# Editing a minibinder against an archaeal Roadblock/LAMTOR2 domain-containing protein

Target sequence: MEEFIVSDLTRVSGIINAALVDEEGFVLFEAKENLEQSDIISKIADLIRTKDKFSRITVTSEKAILIVEQLDVGHRLVTWCEHSCNLGMIRKSLENASLRLNEYLINKI

Starting binder sequence: SEYVERRLRVTVEDPDEDPDAPRVVRFLLPEGARVLSARVDPDDPNTVNALLRVPKDADPDSIYAALITKGDEVTVEGPGATARVAQ

Here is the predicted structure of the unmutated complex.
């Protein structure tokens, strides 16, 4: 279930890749594993550790936007976006995905 | 190799509320890159504006940072590793 939720995010215009990371920093699932971004997702998991408290981190560069959503139970949703994307639409899609992921992860525990 | 300047904006919503926690910005940088400056945005205390020097041929999609805590000072550690914002 969570793999489909994460993979479906890449169908949203402007979203390049997405990954689910657990509270220990391990990448549980990455939507597009064969992209050069796979190495970067692992490194991003190291940047954001269990003790870090936030609801969302947004990194805006000249070429891309990285968004990290804090989920329940300590998991995190990491999303890569095109710089020229519609952030309002993307944030709405991430909110819906986060809701679905939280419902699944809470019930699985 | 030639270098270019790149800008990042890092925004954290609902950051750690501990007033004594150091401001931490962790950077993921390509090899040869370095952080020239990282400053709290004058209009938004939850945003850090960073200026980087990166090799001209570096993949622009390989540059990331995360702001984890808030504060008035920024400590930056070297390229290809985690950098922290100082108080």

All structures and outcomes here were predicted computationally, and none has been tested by experiment.

## E13W and Y64E

Editing the starting binder with E13W and Y64E greatly reduced predicted binding. Binder E13 had paired its backbone with target S55 and R56 and formed a salt bridge with R56, while binder Y64 had rested against target I40. The mutant could not be placed reliably on the target. Removing a charge pair or putting a carboxylate beside a hydrophobic surface could each have been responsible. The starting design remained the parent, the best design so far.

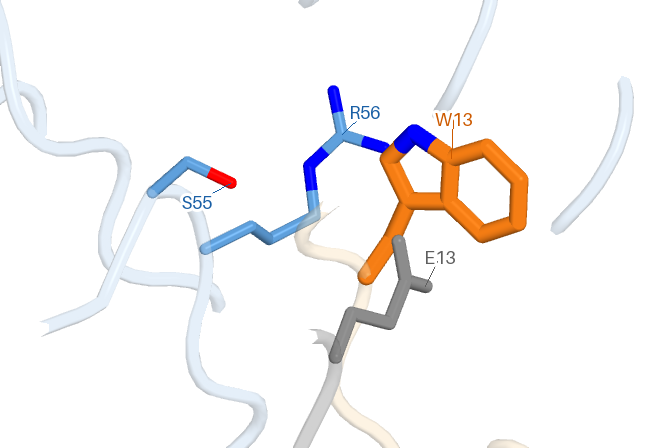
E13W beside target S55 and R56, with the old side chain gray, the new one orange and target residues blue. Here and below, any dashes link polar atoms that lie close in one sampled model; the text goes by what most predictions agree on, which may be fewer bonds.

## Y64F

With Y64F alone, predicted affinity increased. The tyrosine had contacted target I40, whereas the phenylalanine in this binder loop settled among target I44, L47, I48, I57, V59, L66 and V68. Burying a hydroxyl without a hydrogen-bond partner is costly, so its removal probably let the ring enter this hydrophobic patch between helix and sheet. This mutant became the parent.

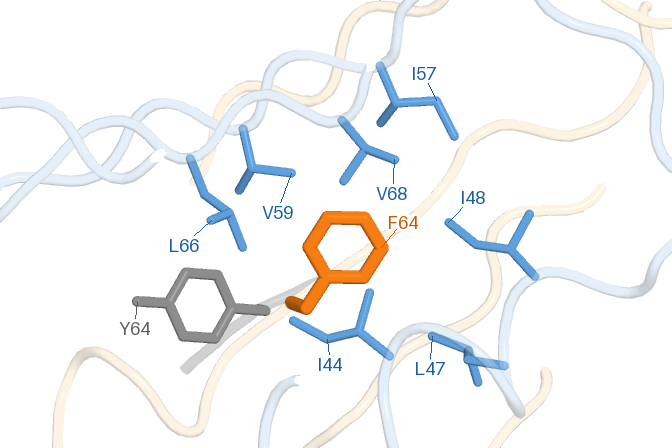
Y64F with target I44, L47, I48, I57, V59, L66 and V68.

## E5L, R26K and I68A

The combination of E5L, R26K and I68A was computed to be strongly unfavorable. Binder position 5 only grazed target E62 before and after. Binder R26 had lain against target L47 and R49 and formed a salt bridge with D52, but lysine merely brushed target T50. Shortening binder I68 removed its contact with target D52. Either loss may have loosened this side of the interface, and the parent was kept.

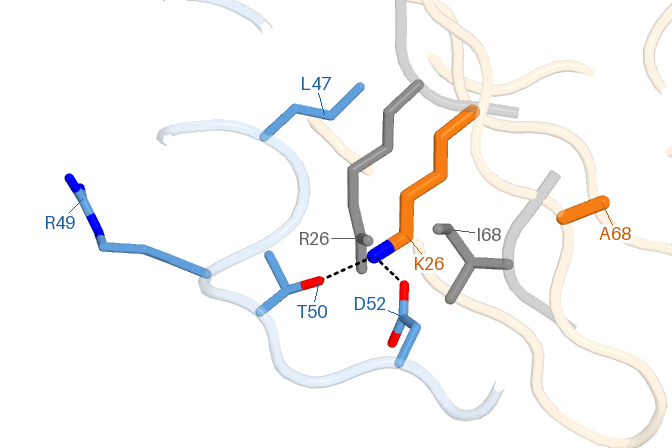
R26K and I68A with target L47, R49, T50 and D52.

## R6M, V10L, R26V and E77H

Predicted affinity fell sharply with R6M, V10L, R26V and E77H, and the edits were dropped. R6M removed a positive charge near target K63, but the mutant also gave up the salt bridges from binder R26 to target D52 and binder E77 to target R49. No reliable model of the complex emerged, so the cause remained uncertain.

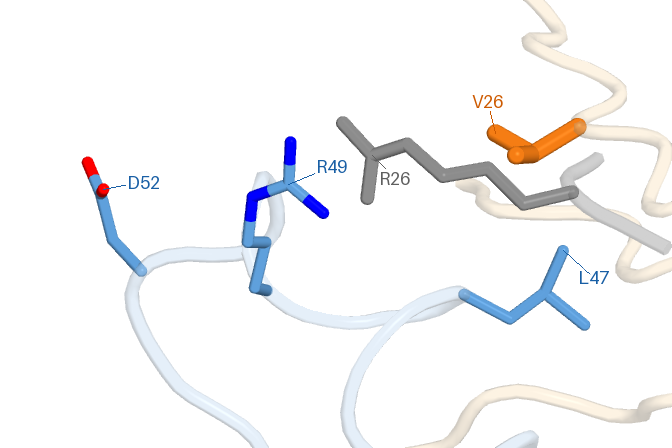
R26V with target L47, R49 and D52.

## V12W and F27V

Together, V12W and F27V were expected to reduce affinity. In the binder's first strand, tryptophan contacted target I57 just as valine had, while F27V removed a faint contact with target L47. Binder V24 and V25 gained contacts, but binder R26 lost its salt bridge with target D52. The changes in side-chain size may have displaced the second strand. Neither edit was kept.

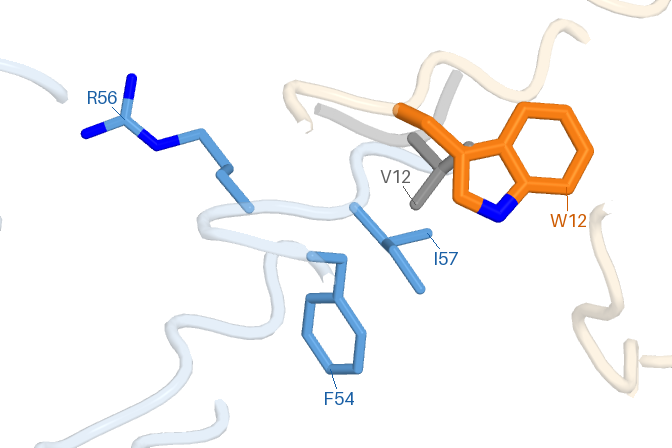
V12W with target F54, R56 and I57.

## R7I, L8F, D14Y and F64L

The mutant carrying R7I, L8F, D14Y and F64L had reduced predicted binding and was set aside. Binder L64 reached target I44, V59 and L66, only part of the patch that phenylalanine had covered. Binder F8 kept target S61 but lost V59, D14Y removed a hydrogen bond to target S55, and position 7 stayed peripheral. Poorer filling of the hydrophobic patch was a plausible cause, though no edit was isolated.

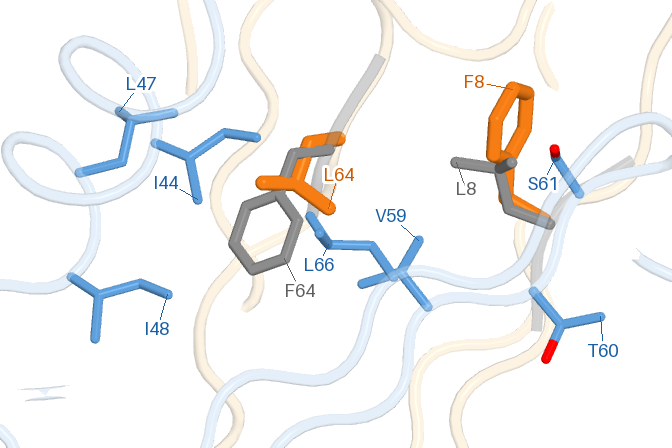
F64L and L8F with target I44, L47, I48, V59, T60, S61 and L66.

## F27L

On its own, F27L decreased predicted affinity. The ring in the binder's second strand had only skimmed target L47, and leucine made no lasting contact. Farther away, binder L8 lost target V59, and binder D14 traded its hydrogen bond to target S55 for contact with K53. These indirect changes suggested that F27 helped position other binder residues. The parent kept its phenylalanine.

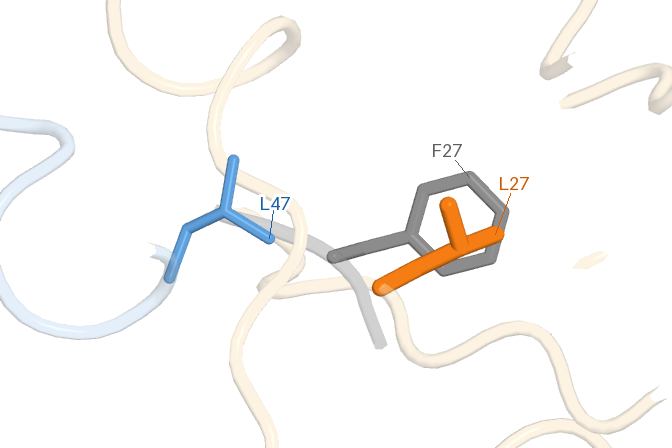
F27L with target L47.

## E13D and R26K

Pairing E13D with R26K was computed to be unfavorable. Binder D13 preserved the backbone hydrogen bonds to target S55 and R56 but lost the salt bridge with R56. Binder K26 still touched target L47 but no longer reached R49 or D52. Both edits conserved charge, so side-chain length and geometry probably mattered. Neither was carried forward.

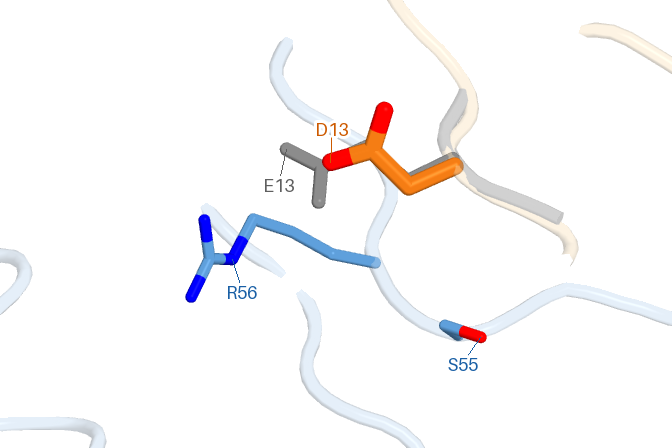
E13D with target S55 and R56.

## V25I, A65N and A66I

Predicted binding improved with V25I, A65N and A66I, and the binder shifted on the target. In the fifth strand, binder A66 had touched target I48, whereas I66 lay against target L47 and formed a backbone hydrogen bond with it. Binder N65 met target K43, and position 25 stayed off the interface.

Binder D61 also gained a salt bridge with target K43, and binder L28 reached target D46, although binder D14 lost target S55. The benefit may therefore have come from the new arrangement as a whole. All three edits entered the parent.

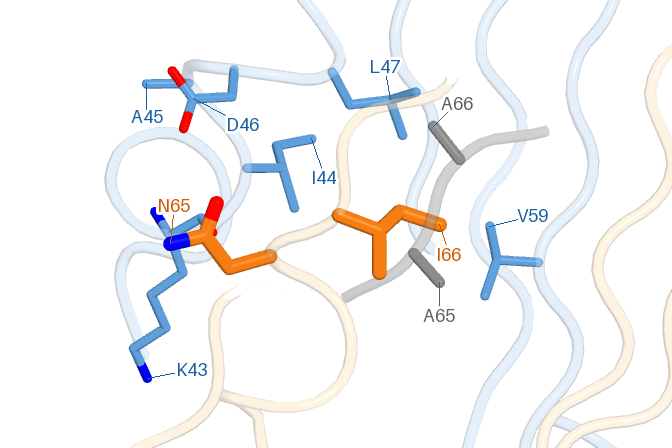
A66I and A65N, with the old binder laid onto the new pose, beside target K43, I44, A45, D46, L47 and V59.

## L8F, D61E, F64S and T69I

A large decrease in predicted affinity followed L8F, D61E, F64S and T69I. In the parent, binder F64 sat among target V59, S61, A64, L66 and W80, and the small, polar serine held none of them. Binder E61 lost the hydrogen bond to target S38 and the salt bridge with K43. Binder F8 again lost target V59, and binder I69 made no stable contact. The pose shifted, plausibly because both loop anchors were gone, and the mutant was discarded.

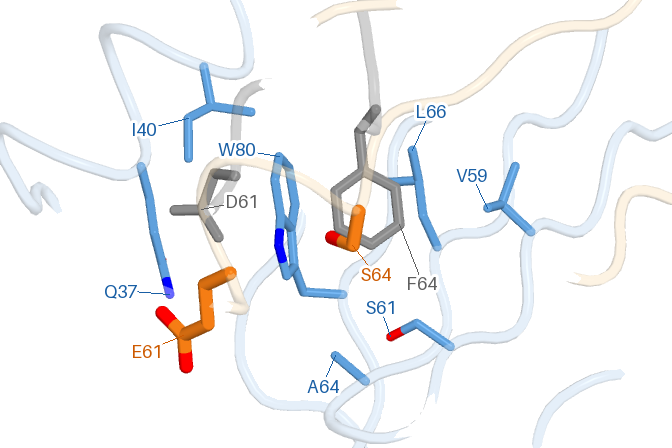
F64S and D61E with target Q37, I40, V59, S61, A64, L66 and W80.

## D14L and L67R

D14L and L67R were expected to enhance affinity, and this mutant became the parent. Binder D14 had contacted target K53 and F54. Leucine kept F54, while the neighboring binder P15 gained both. Binder L67 had touched target D46 and T50, but arginine found no consistent partner. A nonpolar loop may have suited target F54 better, although the two edits were not separated.

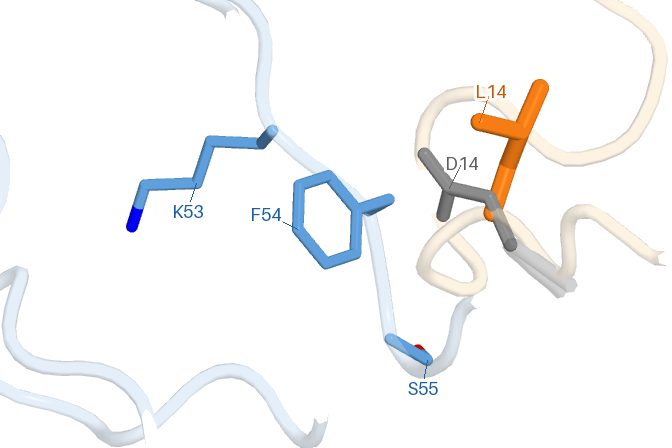
D14L with target K53, F54 and S55.

## A50I and A83V

Predicted binding was greatly reduced by A50I and A83V. Neither binder position made a stable contact with the target before or after, and the loss of contact between binder P15 and target K53 hardly explained so large an effect. Larger side chains may have strained the binder's own fold. The parent was retained.

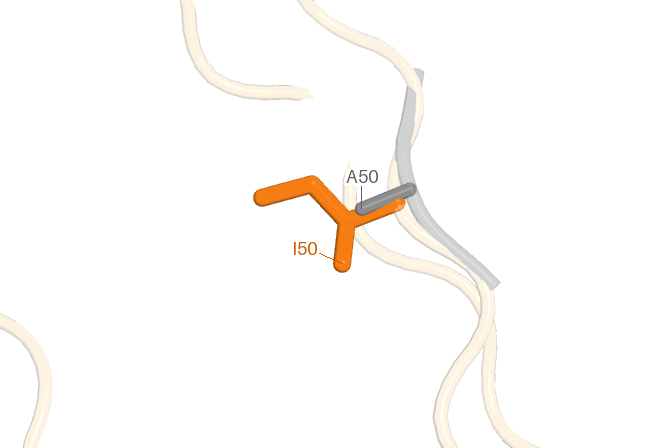
A50I, with no target residue close enough to be drawn.

## A50I and D72A

Combined with D72A, A50I was computed to be unfavorable. Neither binder position engaged the target, and a hydrogen bond gained between binder D61 and target S38 did not account for the decline. Suspicion fell on A50I as the edit shared with the previous mutant, though it was never tried alone. Both edits were dropped.

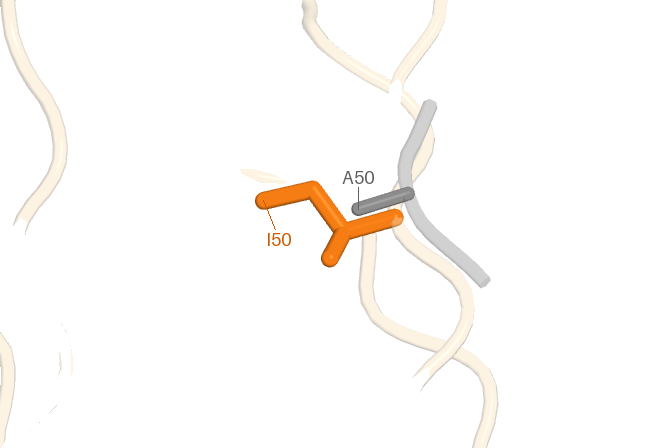
A50I in the binder, with no target residue near enough to show.

## R67Q

R67Q left predicted binding essentially unchanged. Binder R67 had lacked a lasting contact, and glutamine only brushed target R49. A positive charge here thus seemed dispensable in this parent, which kept its arginine.

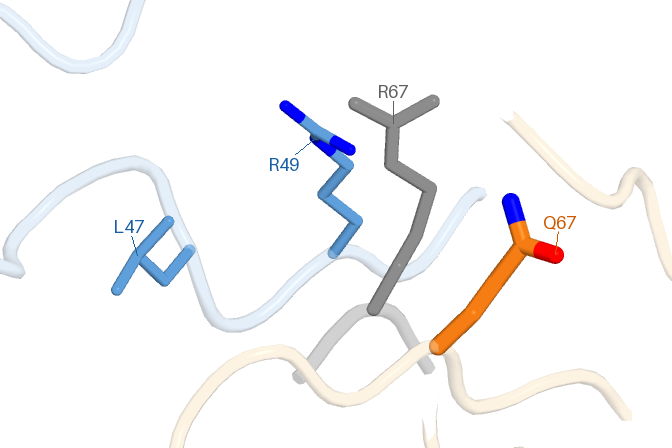
R67Q with target L47 and R49.

## D61Y and I68K

With D61Y and I68K, predicted affinity decreased steeply. Binder Y61 lay against target E36, I40 and W80 but could not replace the salt bridge with K43. Binder I68 had contacted target I57 and made a backbone hydrogen bond to T50, whereas lysine only grazed target K43. Hydrogen bonds from binder I66 to target L47 and binder K70 to target D52 also disappeared. A charge at a hydrophobic site may have pried the fifth strand away, compounding the lost charge pair. Neither edit was kept.

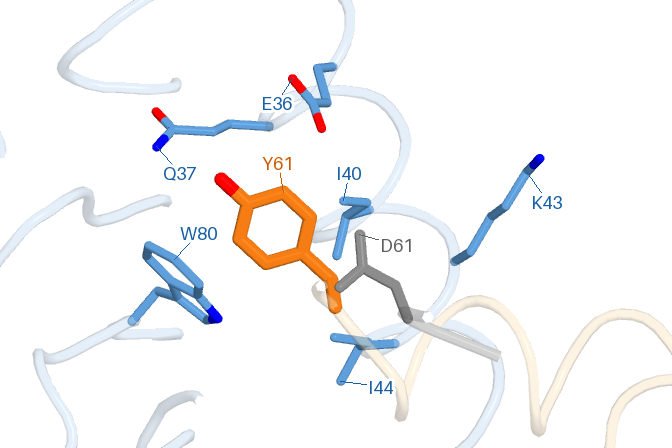
D61Y with target E36, Q37, I40, K43, I44 and W80.

## V10I, S62A, A81G and A83V

The set V10I, S62A, A81G and A83V improved predicted binding and was carried forward. Only binder position 10 consistently touched the target, where isoleucine met V59 as valine had, perhaps filling the space more fully. Binder D59 also gained contact with target K43. No single edit could be credited, but A83V was evidently tolerated in this combination, adding to the suspicion of A50I.

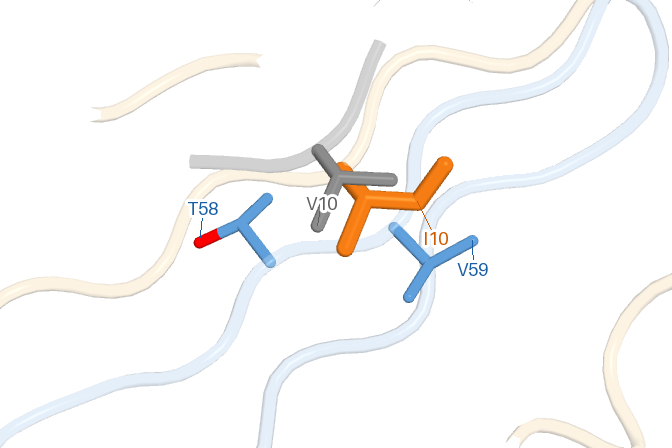
V10I with target T58 and V59.

## The final design

The best design carried V10I, D14L, V25I, S62A, Y64F, A65N, A66I, L67R, A81G and A83V. Its predicted binding was greatly improved over the start, and its interface was modelled with confidence.

Final binder sequence: SEYVERRLRITVELPDEDPDAPRVIRFLLPEGARVLSARVDPDDPNTVNALLRVPKDADPDAIFNIRITKGDEVTVEGPGGTVRVAQ

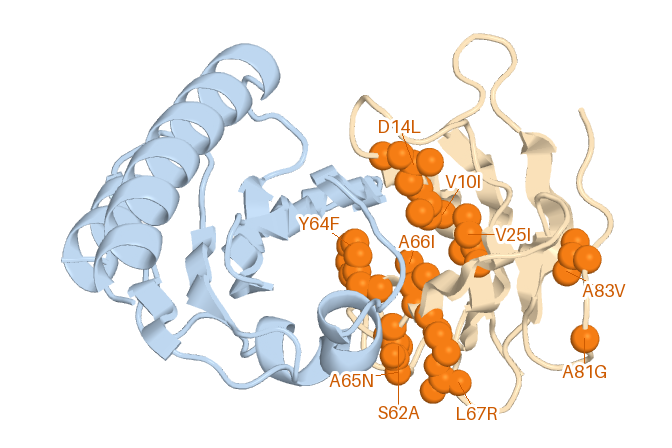
The whole final complex, with the target pale blue, the binder pale orange and side chains that differ from the start as orange spheres.

## What this target wants from a binder

The predictions favored a binder that paired with the target's sheet, through backbone hydrogen bonds from binder R9, T11 and E13 to target T60, T58, R56 and S55. Between these, aliphatic side chains at binder positions 8, 10 and 12 covered target S61, V59 and I57. A nonpolar L14 and P15 loop followed, near target F54.

The clearest preference was for phenylalanine at binder position 64, which finally sat against target V59, S61, L66 and W80. Binder I66 and I68 extended the hydrophobic contact over target V59, L47 and I57. Around it, the favored designs placed acidic residues opposite basic ones: binder E13 with target R56, and binder D61, eventually joined by D59, with target K43. Binder R67 paired with target D46 in the final model, although its charge had earlier seemed dispensable.

The predictions disfavored mutants with smaller or polar residues at binder position 64, alanine or lysine at 68, or replacements for E13 and D61, even those conserving charge. Mutants that replaced binder R26, put aromatic rings at 8 or 12, or enlarged A50 also fared worse. These warnings all came from combined edits, while F27L alone showed that a residue with little target contact could still matter to predicted affinity.